# Reading the interface between a minibinder and a halobacterial DUF7344 protein

Our starting design is a helical minibinder of 89 residues, set against a DUF7344 domain-containing protein from Halobacteria. The target sequence may cover just one domain.

Target: MKPDAGSNVDQFALNAGTDASTDLPLELEDFFQLLADEQTRYILYLLTERGGTVPISELEDRFDDEQAAIRLHHEKLPRLADYRLVDFDHEAGAVTPTRRCDELRTVLESVREFDGDADDFVAQIQR

Starting design: STALVFDALADAIRLIKLVARRQGVAAREQLVKAIEEGKLSAEDIKEIVRQGERLTGKSSSALLRVIDQGDPEYVKRFFSQALKLIRAV

The two are predicted to dock like this:
């Protein structure tokens, strides 16, 4: 990085404007906002490990209360489907990772390793 | 809950991508390198983040908290991870 002669932040100053271009319907930052939800992370980890269709009942078995199962059906899986990360088959009761999810496998593997660092930080800041 | 950290990571990714889109890919590399090398104070980094908020209209409050409450080495690693993730895609 080249130091700015006047101010360290001026070199990186941003002008008013809009992002007119995206290469993917799902922006990476949107993906990480999804990952802020712990249950969503574990759904994606499971799908990535299995590499194929998973019955919803198996996901429900990992959630130990009725409210979590309701959110899985009505919030989490529809949201993941909206981002085209999964194909959610309500009729068959099954979830299949899409090609987009498979393309994010390396990112998900890094996220899984990062989870431990995140726990340590939260403990540090006592919030 | 680790939600704060992942929200902050999303905020950082958005910022680095914004820098790249407005100032070029080299600029995103230079920003993160300056952070890693300690050339930007926490206040410098927060000002860049606030400029991003003004341009996008999107809050980066989680990232601002991490920068404010985290030690400098954690903040460096945080931005290094964000850039690494952007490169991987």
């Amino acid at each position: 990085m080249k130091p700015d002669a006047g101010s360290n932040v001026d070199q990186f100053a941003l002008n008013a404007g809009t992002d007119a271009s995206t290469d993917l319907p799902l922006e990476l930052e949107d993906f990480f906002q999804l990952l802020a939800d712990e249950q969503t992370r574990y759904i994606l980890y499971l799908l990535t490990e299995r590499g194929g269709t998973v019955p919803i009942s198996e996901l429900e078995d990992r959630f130990d209360d009725e409210q979590a199962a309701i959110r899985l059906h009505h919030e989490k899986l529809p949201r993941l489907a909206d981002y085209r990360l999964v194909d959610f088959d309500h009729e068959a009761g099954a979830v299949t990772p899409t090609r987009r999810c498979d393309e994010l496998r390396t990112v998900l593997e890094s996220v899984r390793e990062f989870d431990g660092d995140a726990d340590d930080f939260v403990a540090q800041i006592q919030r | 809950s680790t939600a704060l950290v992942f929200d902050a990571l999303a905020d950082a990714i958005r910022l680095i991508k914004l820098v790249a889109r407005r100032q070029g890919v080299a600029a995103r590399e230079q920003l993160v390198k300056a952070i890693e090398e300690g050339k930007l104070s926490a206040e410098d980094i927060k000002e860049i983040v606030r400029q991003g908020e003004r341009l996008t209209g999107k809050s980066s409050s989680a990232l601002l908290r991490v920068i404010d409450q985290g030690d400098p080495e954690y903040v460096k690693r945080f931005f290094s991870q964000a850039l690494k993730l952007i490169r991987a895609v």

Every structure here is generated by a model, and every binding outcome is predicted from those structures rather than measured.

Binder helix 1 makes most of the contact. Its F6 lies among target L35, A36, R41, V111, F114 and D115, its L9 spans target F32 and F114, and its K17 forms salt bridges with target E27 and E29. Helix 5 lies alongside, also meeting target F32 and F114, while helix 4 reaches target F121 and I125. Each swap below is made in the binder, on the running best.

## 1. I13->T

Q: I13, in helix 1, rests against target L28, E29 and F32. Would I13->T make the binder better?

A: Probably, yes, and by a large predicted margin. Threonine keeps those neighbours, but the pose shifts: binder Q81 gains a hydrogen bond to target D117, and binder L85 reaches target S110 and V111. A smaller, more polar side chain may sit more comfortably beside the glutamate. This variant becomes the running best.

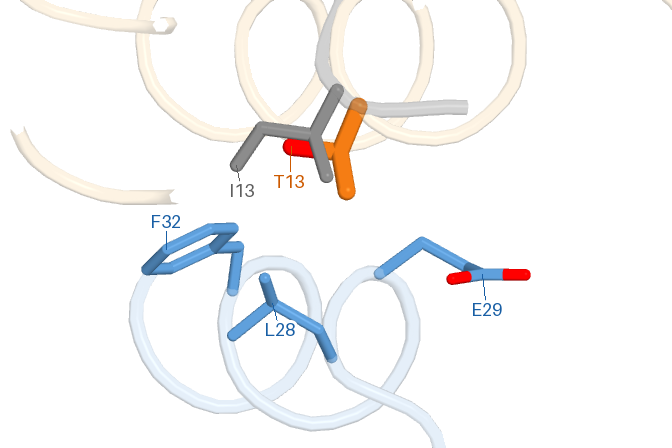
I13->T beside target L28, E29 and F32, with the old binder laid onto the new pose, the old side chain gray, the new one orange and target residues blue. Dashes in these pictures mark polar contacts in a single prediction; the discussion ignores those that don't recur across predictions.

## 2. Q69->L

Q: Q69, in helix 4, only grazes target F121 and I125. What outcome do you expect from Q69->L?

A: Binding is likely comparable to the running best, so the swap is not kept. Leucine makes fuller contact with both residues, which suggests that extra hydrophobic contact at this edge counts for little.

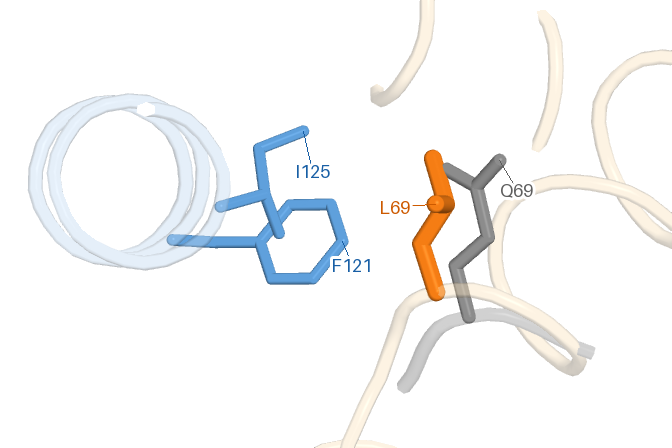
Q69->L beside target F121 and I125.

## 3. T2->H and A10->H

Q: In helix 1, T2 hydrogen-bonds to target R41 and touches A118 and D119, while A10 meets target E29 and Q33. Is binding lower or higher after T2->H and A10->H?

A: Much lower, by prediction. H2 loses the hydrogen bond, although H10 forms one with target E29 and touches F32. The pose shifts, and binder A3 and V5 lose contacts. The bulky rings may displace helix 1, but we cannot blame either alone.

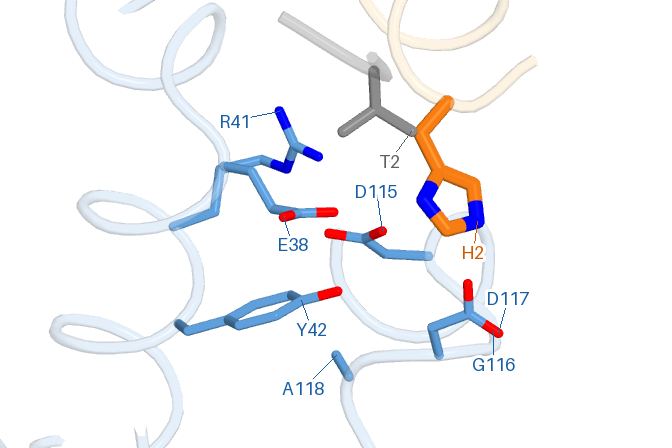
T2->H near target R41, D115, G116 and D117.

## 4. L85->S

Q: L85, in helix 5, lies against target F32, S110, V111 and F114. How does the L85->S variant compare with the running best in affinity?

A: It is predicted to fall short. The binder adopts a different pose, in which serine meets only target V107. A small hydroxyl side chain probably cannot cover this largely hydrophobic patch as leucine does.

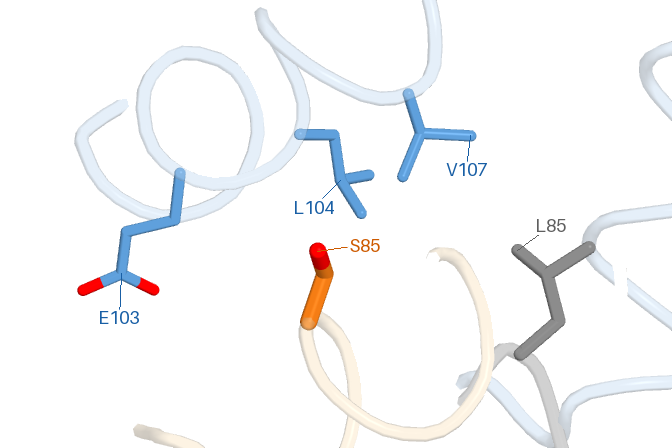
L85->S near target E103, L104 and V107, with the old binder laid onto the new pose.

## 5. L9->I

Q: L9, in helix 1, touches the rings of target F32 and F114. Tighter or looser binding after L9->I?

A: Far looser, in the model. Isoleucine touches both rings too, yet the pose shifts, binder F78 leaves target F114, and binder Q81 loses its hydrogen bond to target D117. Isoleucine branches nearer the backbone than leucine, so shape is the likely problem.

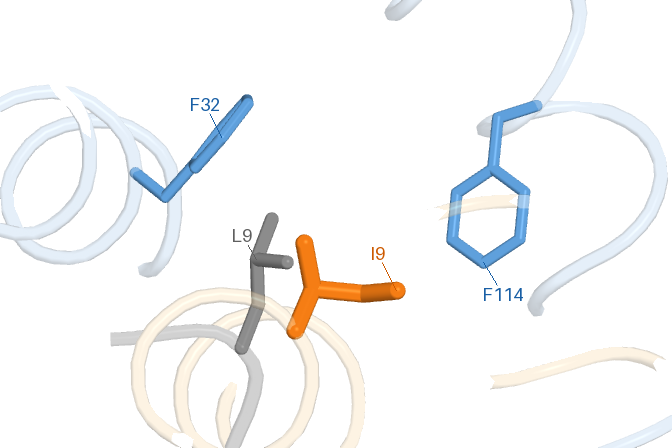
L9->I beside target F32 and F114.

## 6. R28->V

Q: R28, in helix 2, makes no consistent contact with the target. What's the binding verdict on R28->V?

A: Unfavorable: weaker predicted binding. Valine makes no lasting contact either, though the pose shifts. The contacts do not explain this result.

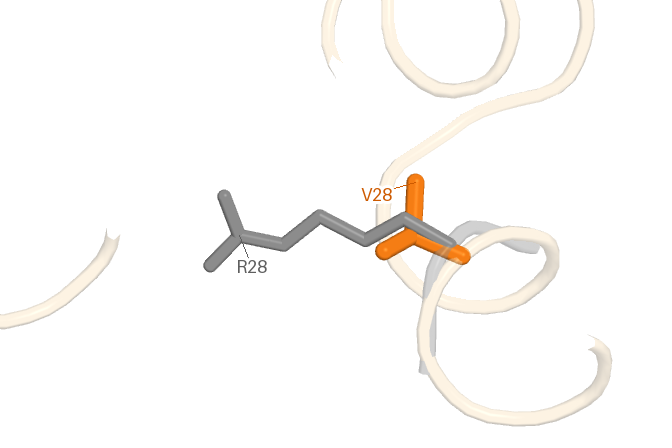
R28->V, with the old binder laid onto the new pose and no target residue near enough to draw.

## 7. Q81->L

Q: Q81, in helix 5, touches target F114 and hydrogen-bonds to D117. Would Q81->L make the binder better?

A: Probably not; the prediction looks worse. Leucine meets target S110, V111 and F114, but its side chain cannot hydrogen-bond. In the shifted pose, binder F6 loses target F114 and D115. New contacts along helix 5 seem to come at the expense of helix 1.

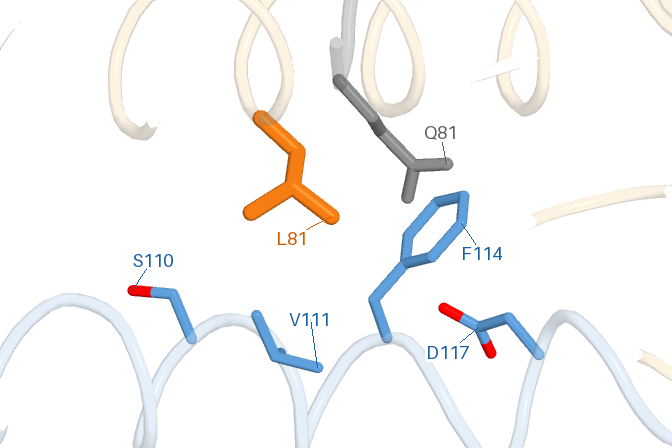
Q81->L among target S110, V111, F114 and D117.

## 8. T2->S and Q81->I

Q: Binder T2 hydrogen-bonds to target R41, and binder Q81 to target D117. What should we expect from T2->S with Q81->I?

A: Binding is likely to be greatly impaired. In a different pose, S2 merely brushes target R41 and D115, while I81 rests on target S110 and F114. Losing both hydrogen bonds may be responsible, though the swaps' effects cannot be separated.

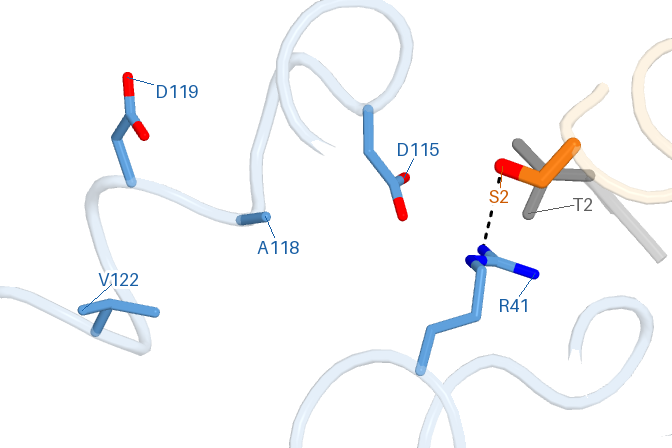
T2->S near target R41, D115, A118 and D119.

## 9. K17->H

Q: K17, in helix 1, forms salt bridges with target E27 and E29 and touches target V9 and D10. Is binding lower or higher after K17->H?

A: Lower, as computed. Histidine instead hydrogen-bonds to the backbone of target D23 and touches L24. As the pose shifts, binder R14 picks up a salt bridge to target E29. Shorter and mostly neutral, histidine probably serves these glutamates less well than lysine.

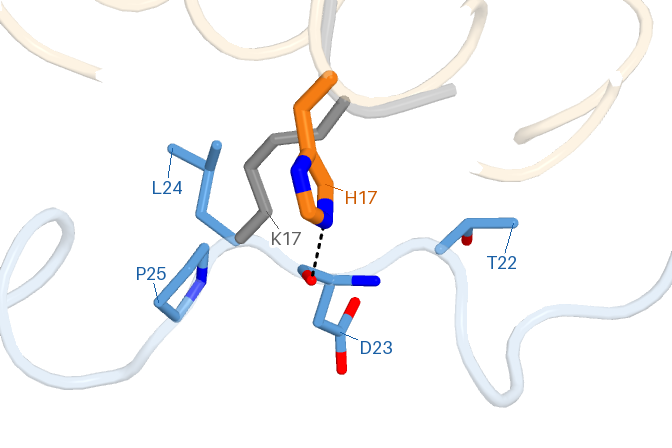
K17->H near target T22, D23, L24 and P25, with the old binder laid onto the new pose.

## 10. D7->K and Y74->L

Q: D7, in helix 1, skims target Q33 and A36, and Y74, in helix 5, leans on target F121. How does a variant with D7->K and Y74->L compare in affinity?

A: It is predicted to outperform the running best, and both swaps carry forward. K7 settles against target A36, and L74 meets target F114 instead of F121. Lysine may suit this acidic target, and leucine may help enclose the ring, but neither swap is tested alone.

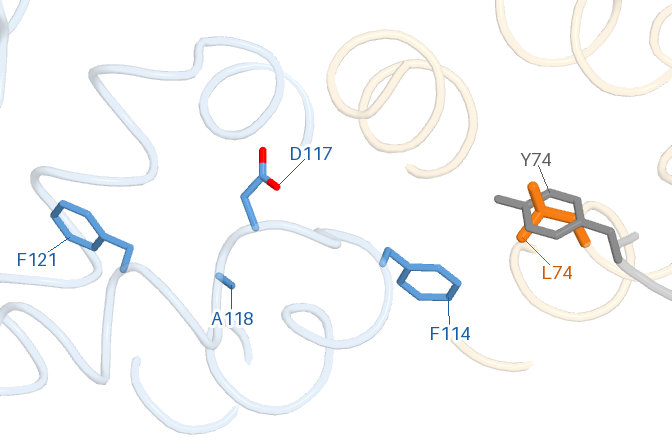
Y74->L near target F114, D117, A118 and F121.

## 11. K17->W

Q: In the new running best, binder K17 still pairs with target E27 and E29. Tighter or looser binding after K17->W?

A: Much looser, by prediction. Tryptophan lies against target L28, the salt bridges vanish, and the shifted helix 1 loses other contacts with target E29 and F32. As with histidine, a ring seems a poor substitute for positive charge.

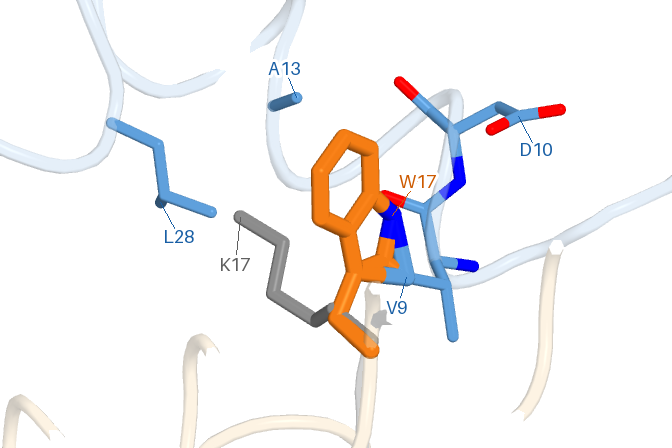
K17->W near target V9, D10, A13 and L28, with the old binder laid onto the new pose.

## 12. A10->L and R87->W

Q: A10, in helix 1, sits against target E29 and F32, while R87, in helix 5, has no regular target partner. What's the verdict on A10->L with R87->W?

A: Strongly unfavorable: far weaker predicted binding. The binder cannot be placed reliably, so its new contacts are unknown. Leucine may overcrowd alanine's space, but that is a guess, and tryptophan could contribute.

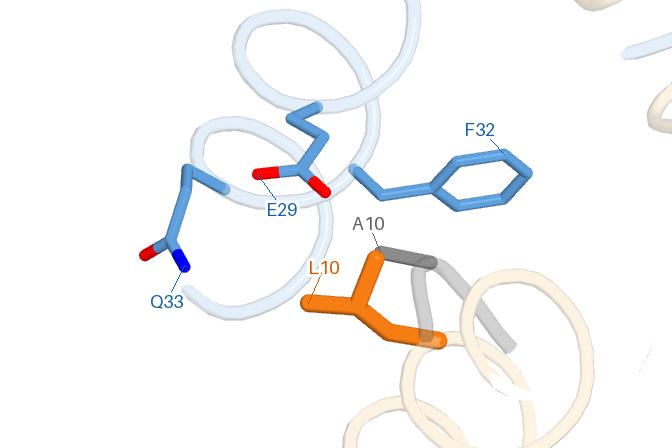
A10->L with target E29, F32 and Q33.

## 13. F78->I

Q: F78, in helix 5, contacts target F114. Would F78->I make the binder better?

A: Probably, yes; predicted binding improves, and this becomes the running best. Isoleucine keeps that contact, and binder Q81 gains a hydrogen bond to target E113. A smaller hydrophobic side chain may let helix 5 fit more snugly.

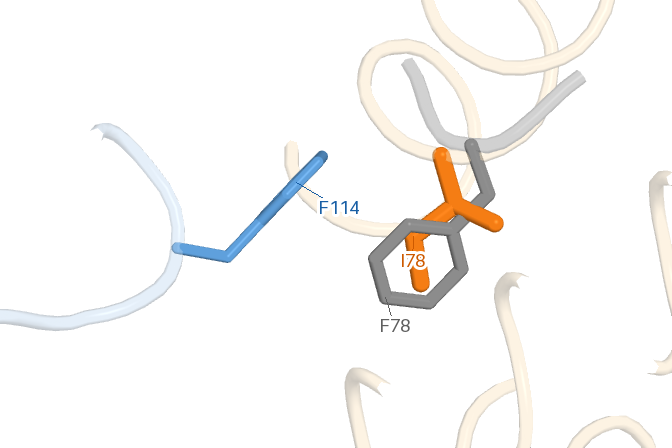
F78->I beside target F114.

## 14. V5->E and R14->T

Q: In helix 1, V5 rests on target F114, and R14 just reaches target E29. What outcome do you expect from V5->E with R14->T?

A: Binding is likely to be severely impaired. The new residues keep the same neighbours, but binder T2, L9 and L74 lose contacts. Together the swaps put a carboxylate beside a hydrophobic ring and remove a positive charge near a glutamate; either could be costly.

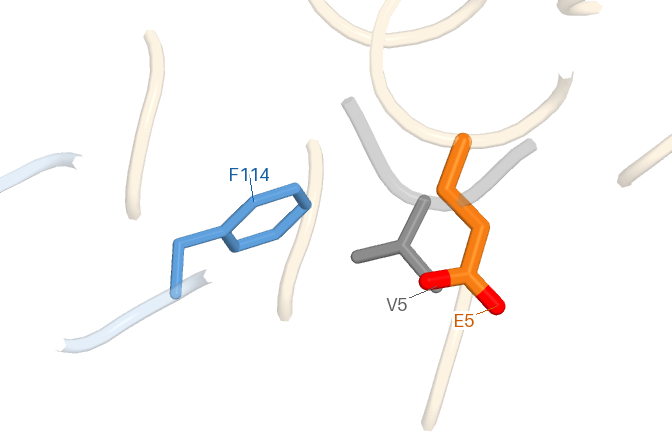
V5->E beside target F114.

## 15. Q81->F and L85->S

Q: In helix 5, Q81 now hydrogen-bonds to target E113 and the S110 backbone, while L85 touches target F32, V107 and S110. Is binding lower or higher after Q81->F and L85->S?

A: Lower, in the model. F81 spreads over target F32, S110, V111 and F114, while S85 retains only target F32, and the pose shifts. The added ring apparently cannot make up for the lost hydrogen bonds and leucine contacts.

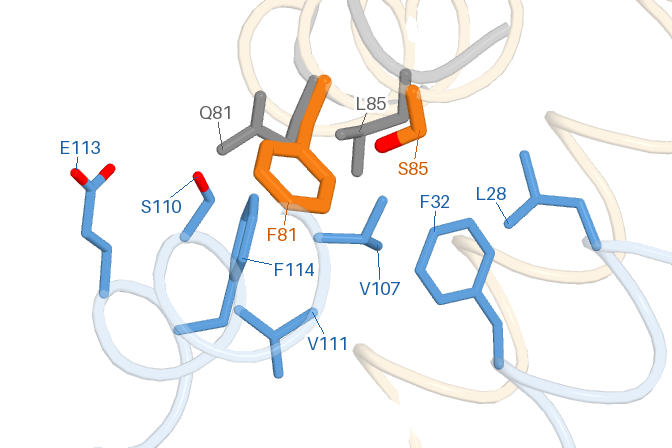
Q81->F and L85->S near target F32, V107, S110, V111, E113 and F114.

## 16. K17->N and L74->R

Q: Binder K17 pairs with target E27 and E29, and binder L74 touches target F114. How does a variant with K17->N and L74->R compare in affinity?

A: It is expected to fall far short of the running best. Neither new residue holds a target contact. In the shifted pose, binder R14 gains a salt bridge to target E29, but binder R77 loses one to target E113. The result fits a need for lysine at position 17, although L74->R may share the blame.

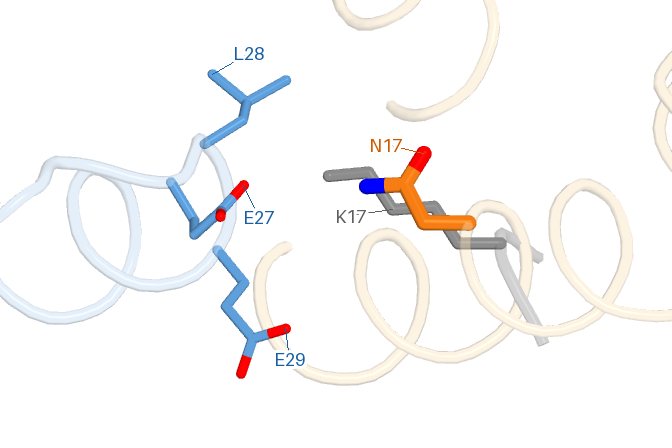
K17->N near target E27, L28 and E29.

## 17. F6->I

Q: F6, in helix 1, nestles among target L35, A36, R41, V111, F114 and D115. Tighter or looser binding after F6->I?

A: Far looser, as computed. Isoleucine retains only target L35, R41 and V111, and the pose shifts, drawing binder L9 off target V111 and F114. The pocket probably needs the reach and breadth of the aromatic ring.

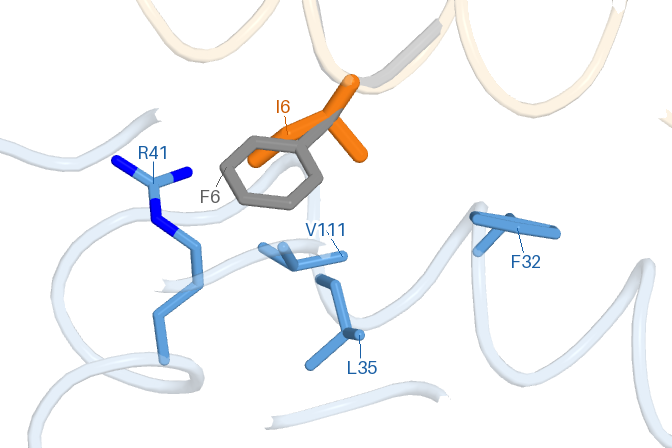
F6->I near target F32, L35, R41 and V111, with the old binder laid onto the new pose.

## 18. K84->M and L85->F

Q: In helix 5, K84 lightly brushes target S110, and L85 meets target F32, V107 and S110. What's the verdict on K84->M with L85->F?

A: Unfavorable: weaker predicted binding. M84 stays marginal and F85 adds target V111, but binder L9 loses target V111 and F114, and binder Q81 loses its bond to the target backbone. The larger ring may crowd its neighbours, though methionine's part is not isolated.

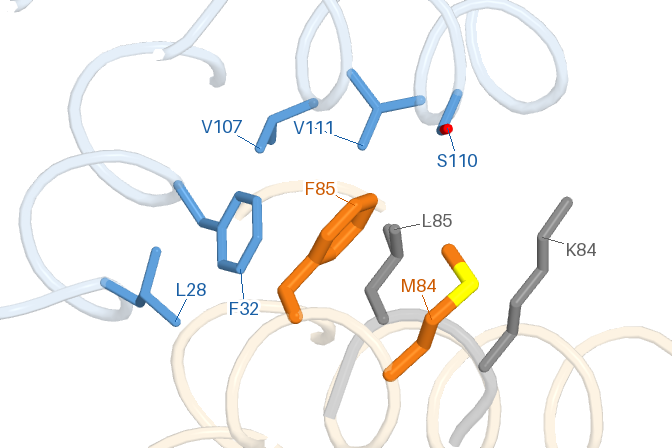
K84->M and L85->F near target L28, F32, V107, S110 and V111.

## 19. A10->N

Q: A10, in helix 1, is tucked against target E29, F32 and Q33. Would A10->N make the binder better?

A: Probably not; predicted binding looks far worse. Asparagine keeps only target F32, the pose shifts, and binder F6 and L9 lose contacts. Like the histidine and leucine variants, this one suggests little room here, now with no accompanying swap to cloud the comparison.

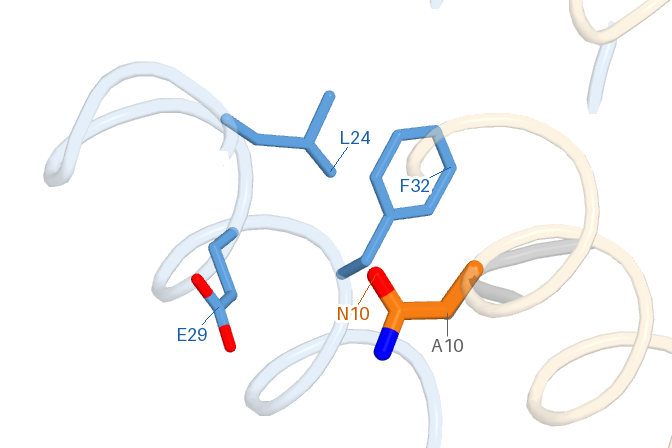
A10->N near target L24, E29 and F32, with the old binder laid onto the new pose.

## What this target wants from a binder

The overall best is variant 13, carrying D7->K, I13->T, Y74->L and F78->I. It is predicted to bind far better than the start, and its interface is modelled with confidence.

Final design: STALVFKALADATRLIKLVARRQGVAAREQLVKAIEEGKLSAEDIKEIVRQGERLTGKSSSALLRVIDQGDPELVKRIFSQALKLIRAV

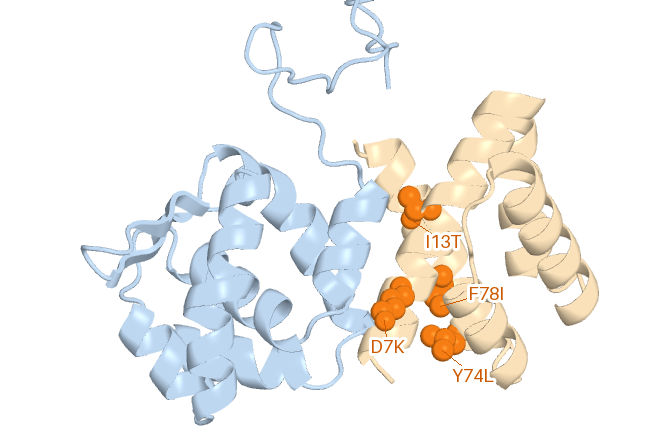
The final complex, with the target pale blue, the binder pale orange and side chains that differ from the start as orange spheres.

The predictions favor a closely fitted hydrophobic surface over target F32, V111 and F114. On binder helix 1, that means phenylalanine at 6, leucine at 9, a small alanine at 10 and threonine rather than isoleucine at 13. On helix 5, it means medium-sized aliphatic side chains: isoleucine at 78 and leucine at 74 and 85. Leucine at 74 is supported only together with lysine at 7.

Around that core, the predictions favor polar partners: lysine at 17 for target E27 and E29, and glutamine at 81 for target E113 and the S110 backbone. Binder R77 also pairs with target E113, though it is never varied.

They argue against enlarging position 10, putting isoleucine at 6 or 9, removing the charge at 17, making 81 hydrophobic or shrinking 85 to serine. On the weaker evidence of paired swaps, they also discourage an acid at 5 and a ring at 85. A new local contact seldom seems to help when helix 1 loses its fit in exchange.